# Designing a nanobody against a DUF2470 protein

A mostly helical surface that mixes charged, polar and oily side chains poses a chemical problem: a binder must repay every group that it strips of water. Our target, a DUF2470 domain-containing protein from Entotheonella, offers such a surface, and our binder is a nanobody (VHH). All structures and binding outcomes here come from computation, not measurement.

Target sequence, possibly one domain of the protein: MTDNRFDPETERYMVDYMNQNHSASVYWYARTYGDLWDAENASMLSIDKEGMELNVEMPDGERQIRIVFDHVLEDDDDAQSTLIEMSMKAREIIMNRAEQRRQEAG

Starting nanobody: QVQLVETGGGLVQAGGSLRLSCVASGGTLGIRIMGWFRQAPGKERDFVAGIRWFSGSTYYQDSVKGRFTISRDNAKNTVYLQMNSLKPEDTAVYYCKADRLVSGRSGETDDVWGRGTLVTVSS

Predicted starting complex, target first:
């Protein structure tokens, strides 16, 4: 089977860092890439070189989703850069959706 | 902007220990590597130890391996340098440094330095 995992200690550092320092980004990932626009909160459960698992708090309970990256991550730097780019893109998606809804309501 | 503040320097006898701290403030998602450099009088600033902020991988100059340990506390945005078995040769001003990613995927970074903290090891 394909072994696209990070070393377990490395993965734990990555997950902890995102949950402790960048929880807003994780929440944005769930809403945008996960298409869970009514999500109330989210946390990262795991990350590998192909994607990440999120726990998402919904009005009707918790669910687990997987977000797949647009490439197989090469290393730690690529993982960090990819998550930064996804945060920037997610913010744009959120802003564009809010503008579109305002125009449609108007 | 990221700002770095070092603490923990001082005078210590050979064989002793010190722990340096470096607190990062500002946005930290873009920090790639944080580390410690040192500069003895009349010498160039030399790498001591580094830690990848996101993944936790560590790196050490050969002369400090086994004596110094770099670590971090994510909740406090702080990097530590535990210095054990100190020698007079370790006397220097110790600087904290952070590399920030400038534009995502590229290897281009923007360096941030602290003010430094003096460590003096007496014989």
């Amino acid at each position: 089977m394909t072994d696209n995992r990070f070393d377990p200690e490395t993965e734990r550092y990555m997950v902890d860092y995102m949950n402790q320092n960048h929880s807003a980004s994780v929440y944005w990932y769930a809403r945008t890439y996960g298409d869970l626009w009514d999500a109330e909160n989210a946390s990262m459960l795991s990350i590998d070189k192909e994607g990440m698992e999120l726990n998402v708090e919904m009005p009707d309970g918790e669910r687990q989703i997987r977000i797949v990256f647009d490439h197989v991550l090469e290393d730690d730097d690529d993982a960090q850069s990819t998550l930064i780019e996804m945060s920037m893109k997610a913010r744009e998606i959120i802003m564009n959706r809010a503008e579109q809804r305002r125009q449609e309501a108007g | 902007q990221v700002q770095l503040v070092e603490t923990g320097g001082g005078l210590v006898q050979a064989g002793g220990s010190l722990r340096l701290s470096c607190v990062a403030s500002g946005g930290t998602l873009g920090i790639r590597i944080m580390g410690w450099f040192r500069q003895a009088p009349g010498k160039e600033r030399d790498f001591v130890a580094g830690i990848r902020w996101f993944s936790g991988s560590t790196y050490y100059q050969d002369s400090v391996k086994g004596r110094f340990t770099i670590s971090r506390d994510n909740a406090k945005n702080t990097v530590y340098l535990q210095m054990n078995s100190l020698k007079p040769e370790d006397t220097a001003v110790y600087y904290c440094k952070a590399d920030r990613l400038v534009s995502g995927r590229s290897g281009e970074t923007d360096d941030v330095w602290g003010r430094g903290t003096l460590v003096t090891v007496s014989s």

Numbering runs sequentially along each chain, not by an antibody scheme. Every change is made in the nanobody, whose binding loops are CDR1, CDR2 and CDR3. Each design is built from, and compared with, the best so far, called the incumbent.

Problem 1. What does F54G, in CDR2, do? Solution. The design is predicted to bind more weakly. Glycine removes an aromatic ring and loosens the backbone, but neither this design nor the start can be placed reliably on the target, so contacts cannot explain the loss.

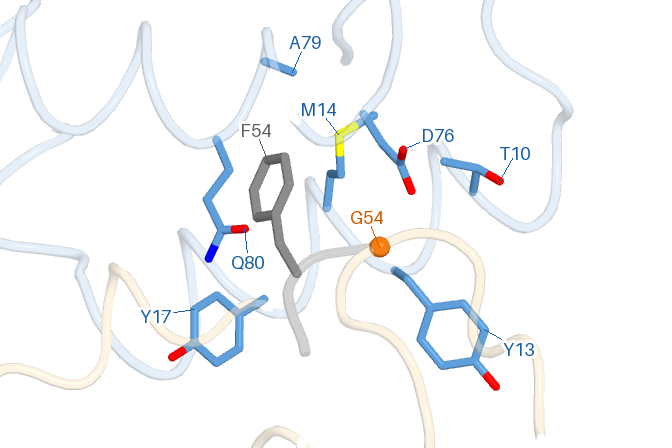
F54G, with the old side chain gray, the new residue orange, and target residues including M14, Y17 and Q80 blue. Only one of the repeated predictions is pictured each time, with dashes for its possible hydrogen bonds; the text goes by what most predictions agree on, which may be fewer bonds.

Problem 2. How does S55P, next door, fare? Solution. Weaker binding is predicted. Proline removes a hydroxyl and restricts the backbone, which may not suit this loop, though there is no dependable complex to confirm that.

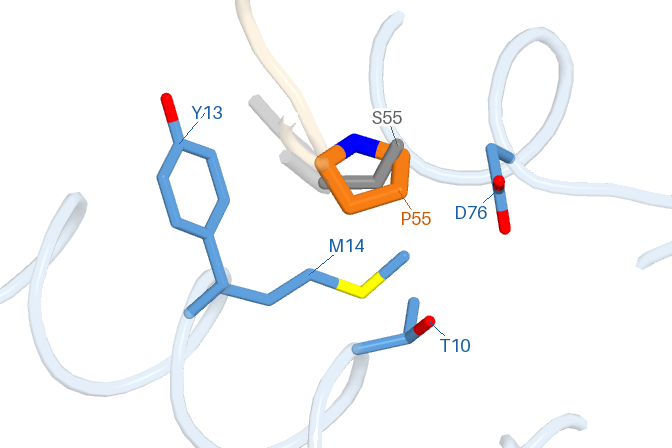
S55P with target residues T10, Y13, M14 and D76.

Problem 3. What follows from F54L? Solution. This design is also predicted to bind more weakly, and its placement is uncertain. Leucine is oily but smaller than phenylalanine and not flat, which suggests that hydrophobicity alone is not enough here.

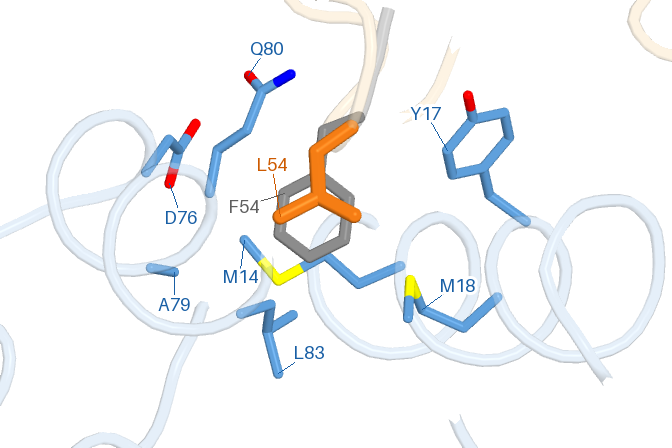
F54L with target residues including M14, Y17, M18 and L83.

Problem 4. Suppose we combine F54W and S57E in CDR2? Solution. Predicted binding weakens. The ring grows and a negative charge arrives nearby. With the changes made together and no trustworthy geometry, we cannot blame either alone.

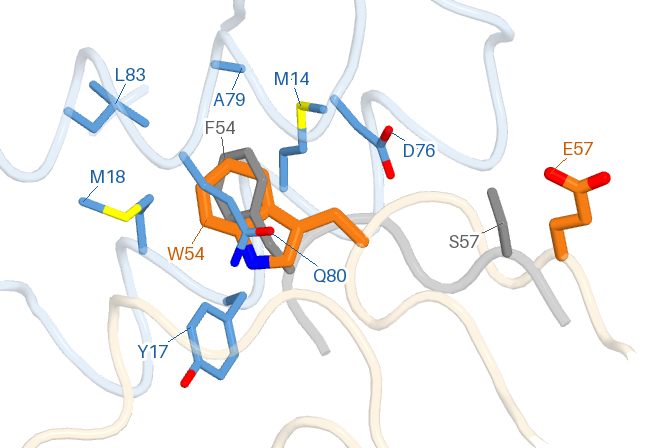
F54W and S57E with target residues including Y17, D76 and Q80.

Problem 5. What about R32I, in CDR1? Solution. The nanobody is expected to bind more weakly. A long, positive side chain becomes a branched hydrocarbon. The charge may matter, but the binding mode remains unresolved.

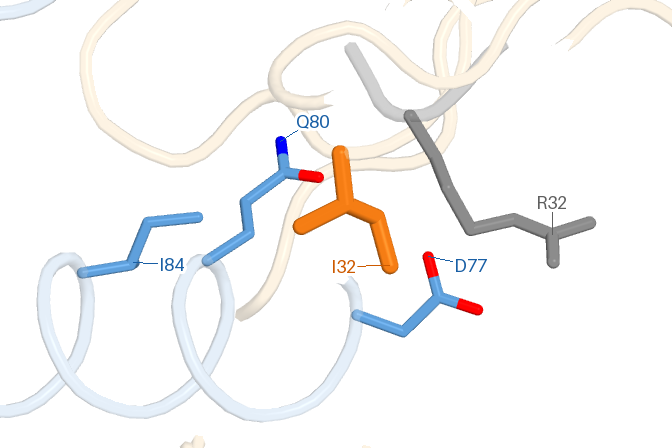
R32I with target residues D77, Q80 and I84.

Problem 6. What comes of pairing R52I with S57N in CDR2? Solution. The pair is predicted to bind more weakly. Position 52 loses its charge while 57 trades a hydroxyl for an amide, and no reliable contacts separate their effects.

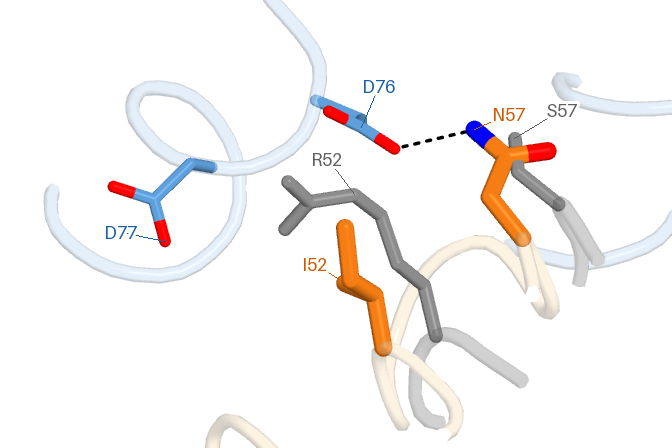
R52I and S57N with target residues D76 and D77.

Problem 7. Where does R105H, in CDR3, leave us? Solution. Predicted binding is about the same. Histidine is shorter and mostly neutral, so arginine seems dispensable here, although neither design settles convincingly on the target. The start remains the incumbent.

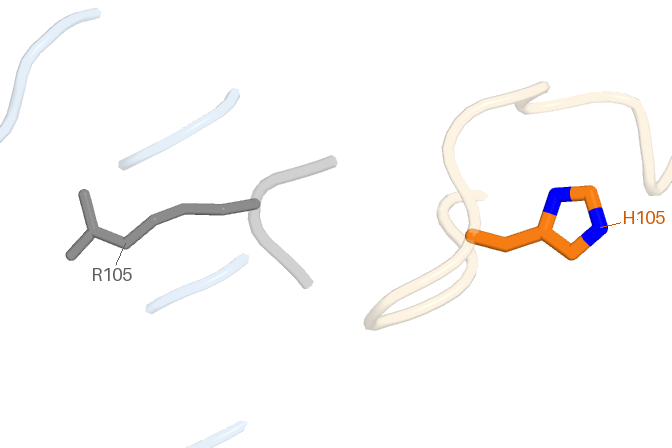
R105H, with the old binder laid onto the new pose and no target residue close enough to draw.

Problem 8. What does R52K, in CDR2, do? Solution. The design is predicted to bind more tightly and becomes the incumbent. A credible complex now emerges, in which K52 forms salt bridges with the target's D76 and D77. Lysine keeps the positive charge, and its compact ammonium group may fit these neighbouring carboxylates better than arginine's broad guanidinium.

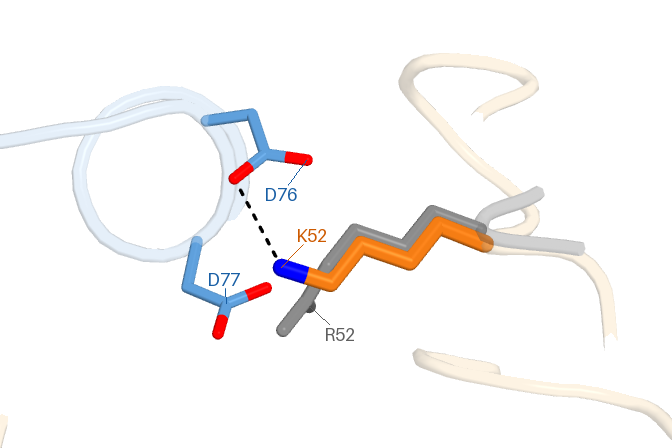
R52K with target residues D76 and D77.

Problem 9. How does K52N compare? Solution. Far weaker binding is predicted. The salt bridges to the target's D76 and D77 give way to an uncertain placement. Asparagine is short and neutral, so it probably lacks both the reach and the charge for this acidic patch.

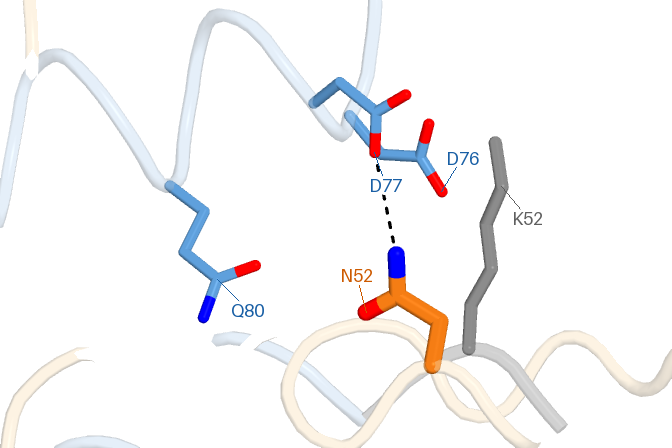
K52N with target residues D76, D77 and Q80.

Problem 10. What happens with F54D? Solution. The design is predicted to bind far more weakly. In the incumbent, F54 nestles among the target's M14, Y17, M18, A79, Q80 and L83, whereas the variant has no dependable position. Burying a carboxylate in this largely oily pocket would be costly, and incomplete filling may explain the earlier glycine and leucine results.

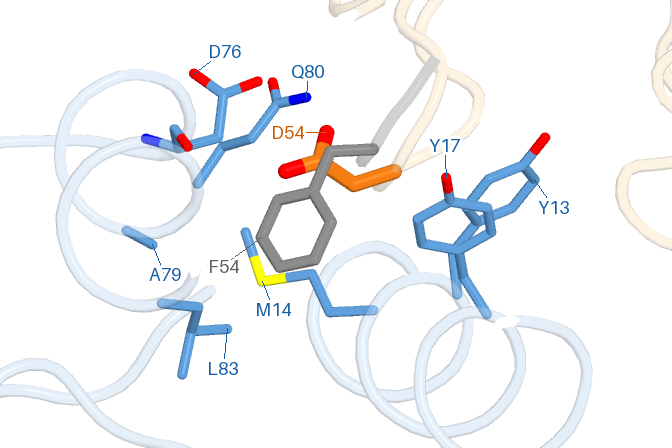
F54D laid onto the earlier design's pose, with target residues including M14, Y17, A79 and L83.

Problem 11. And R32P, in CDR1? Solution. Predicted binding falls steeply. The incumbent's R32 lies against the target's D77 and forms a salt bridge with it; with proline, the complex is ill defined. Proline, like isoleucine before it, cannot supply the charge, and it may also distort the loop.

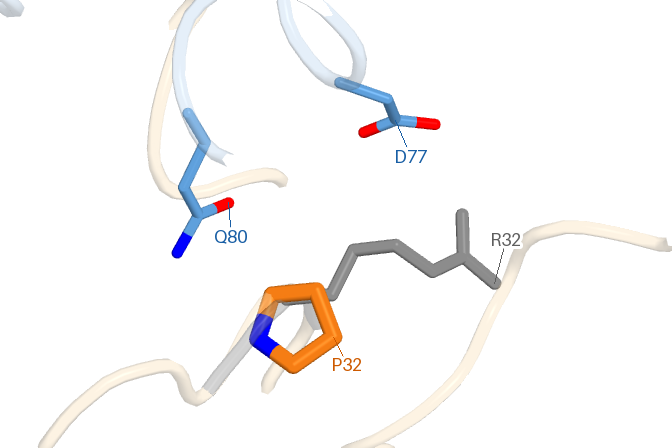
R32P laid onto the earlier design's pose, with target residues D77 and Q80.

Problem 12. What do L29H and R32Y do together in CDR1? Solution. The design is expected to bind much more weakly. In the incumbent, L29 rests against the target's H22 and I84, its backbone hydrogen-bonds to Q80, and R32 pairs with the target's D77. The variant cannot be placed reliably. Losing the positive charge is a plausible cause, but histidine may contribute.

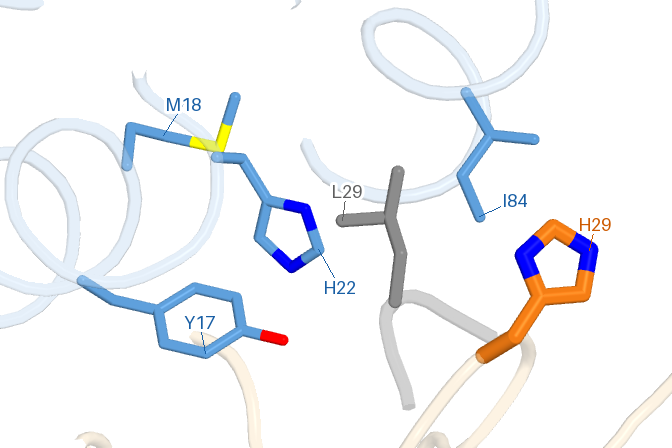
L29H, in the variant laid onto the earlier design's pose, with target residues Y17, M18, H22 and I84.

Problem 13. What is the effect of F54Y? Solution. Much weaker binding is predicted, and the complex loses its definition. Tyrosine adds only a hydroxyl to the ring that sits among the target's M14, M18 and L83. We can infer that the pocket lacks either room or a hydrogen-bond partner for it.

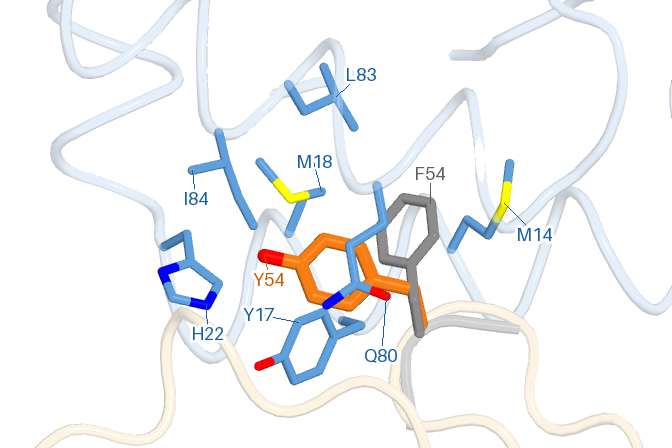
F54Y with target residues including M14, M18, H22 and L83.

Problem 14. How does S55D, in CDR2, turn out? Solution. It is predicted to bind far more weakly, so the R52K design remains the incumbent. S55 touches the target's D76 and hydrogen-bonds to it, while the variant finds no convincing arrangement. Repulsion between adjacent carboxylates is the likely reason.

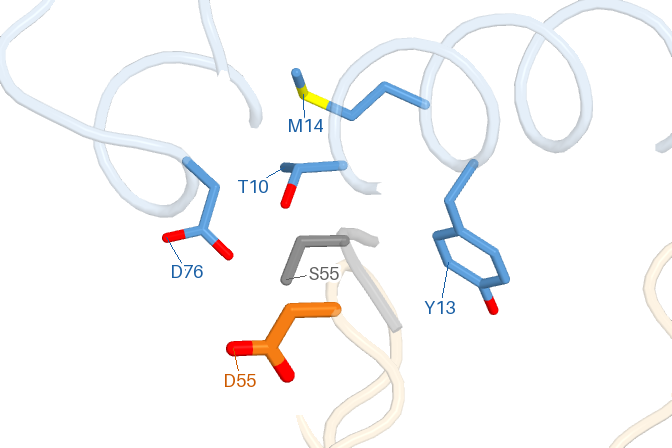
S55D with target residues T10, Y13, M14 and D76.

Problem 15. What follows from G104L, in CDR3? Solution. Tighter binding is predicted, and the change is carried forward. Glycine only grazes the target's S81 and E85, whereas leucine lies against S81, I84 and E85, probably covering exposed helix surface. Elsewhere, the nanobody's R32 gains hydrogen bonds to target Q80 and S81, while its L101 loses contact with Q80.

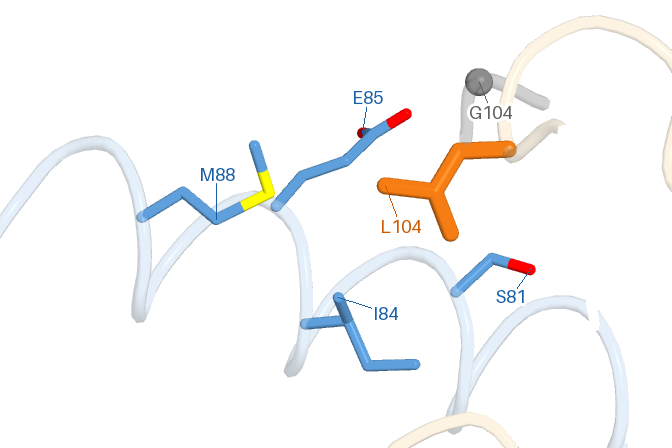
G104L with target residues S81, I84, E85 and M88.

Problem 16. What does K52R do in this background? Solution. The design is predicted to bind more weakly, so lysine stays. Arginine keeps the salt bridge with the target's D77 but loses that with D76. This supports the idea that the shape of the charged group matters as well as its sign.

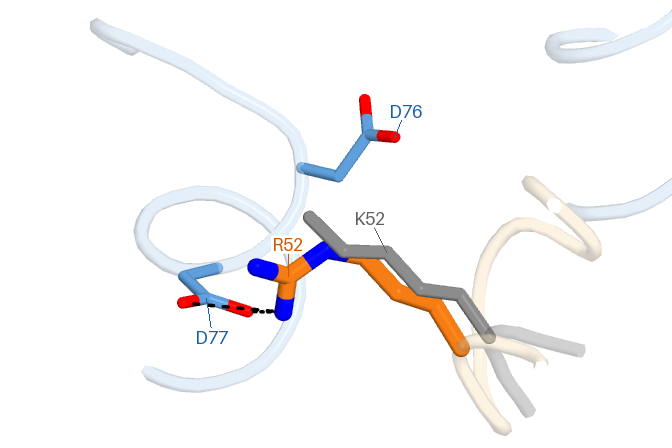
K52R with target residues D76 and D77.

Problem 17. How does W53I, in CDR2, fare? Solution. It is predicted to bind more tightly and becomes the incumbent. Isoleucine still leans on the target's Y17 but gives up tryptophan's hydrogen bond to it. The nanobody's R32 also loses its hydrogen bond to target Q80, and its R72 loses contact with target Y13. These losses do not explain the gain; perhaps the smaller side chain is easier to accommodate.

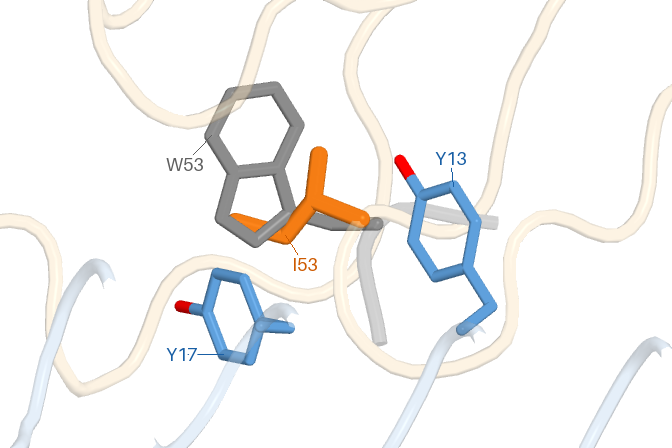
W53I with target residues Y13 and Y17.

Problem 18. Suppose we combine L29E in CDR1 with S55A in CDR2? Solution. Predicted binding tightens, and both changes are kept. The incumbent's L29 now touches only the target's I84, while E29 reaches H22 as well. A55 stays against target D76 without serine's hydrogen bond, and the nanobody's R32 regains its hydrogen bond to Q80. Neither change can take the credit alone, but the serine hydroxyl appears dispensable in this pairing.

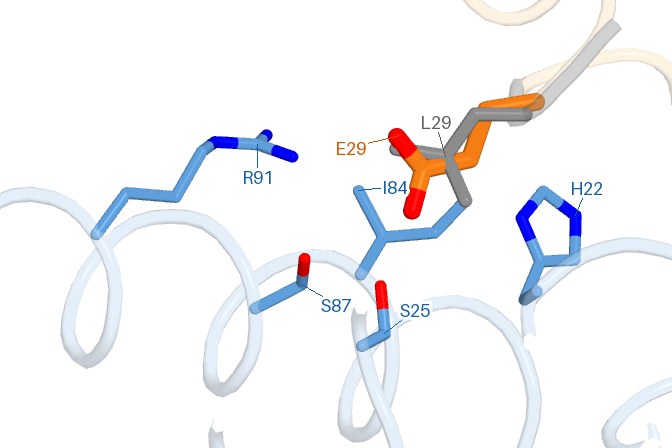
L29E with target residues H22, S25, I84, S87 and R91.

The best design overall carries L29E, R52K, W53I, S55A and G104L. It is predicted to bind far more tightly than the start, with a confidently modelled interface.

Final nanobody: QVQLVETGGGLVQAGGSLRLSCVASGGTEGIRIMGWFRQAPGKERDFVAGIKIFAGSTYYQDSVKGRFTISRDNAKNTVYLQMNSLKPEDTAVYYCKADRLVSLRSGETDDVWGRGTLVTVSS

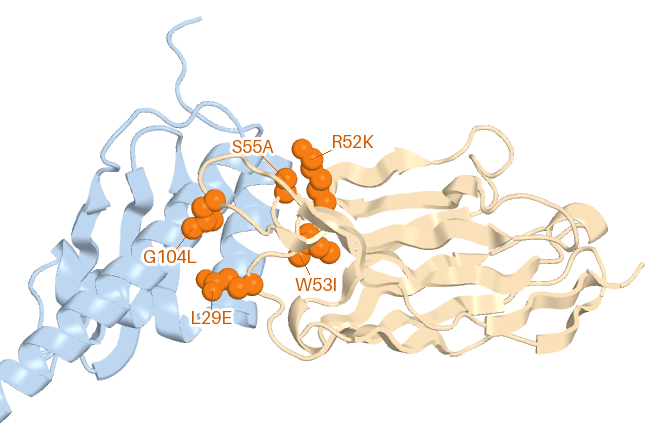
The whole final complex, with the target pale blue, the binder pale orange, and side chains that differ from the start as orange spheres.

What, then, does this target want from a binder? The predictions favor phenylalanine at 54, filling the pocket around the target's M14, Y17, M18 and L83. They also favor positive charge at the adjacent acidic patch: lysine at 52 for the target's D76 and D77, and arginine at 32 for D77, with hydrogen bonds to Q80 and S81.

Around that core, they favor aliphatic side chains: leucine at 104 against the target's S81, I84 and E85, and isoleucine at 53 against its Y17. A small, neutral residue suits 55, and glutamate at 29 fits beside the target's H22 and I84, though it is tested only alongside alanine at 55. The framework's N74 and N77 hydrogen-bond to target N21, but their importance is untested.

The predictions argue against removing the charge at 32 or 52, putting arginine in place of K52, and placing aspartate or proline at 55. At 54, every design with a replacement, whether smaller, larger or more polar, is predicted to bind more weakly.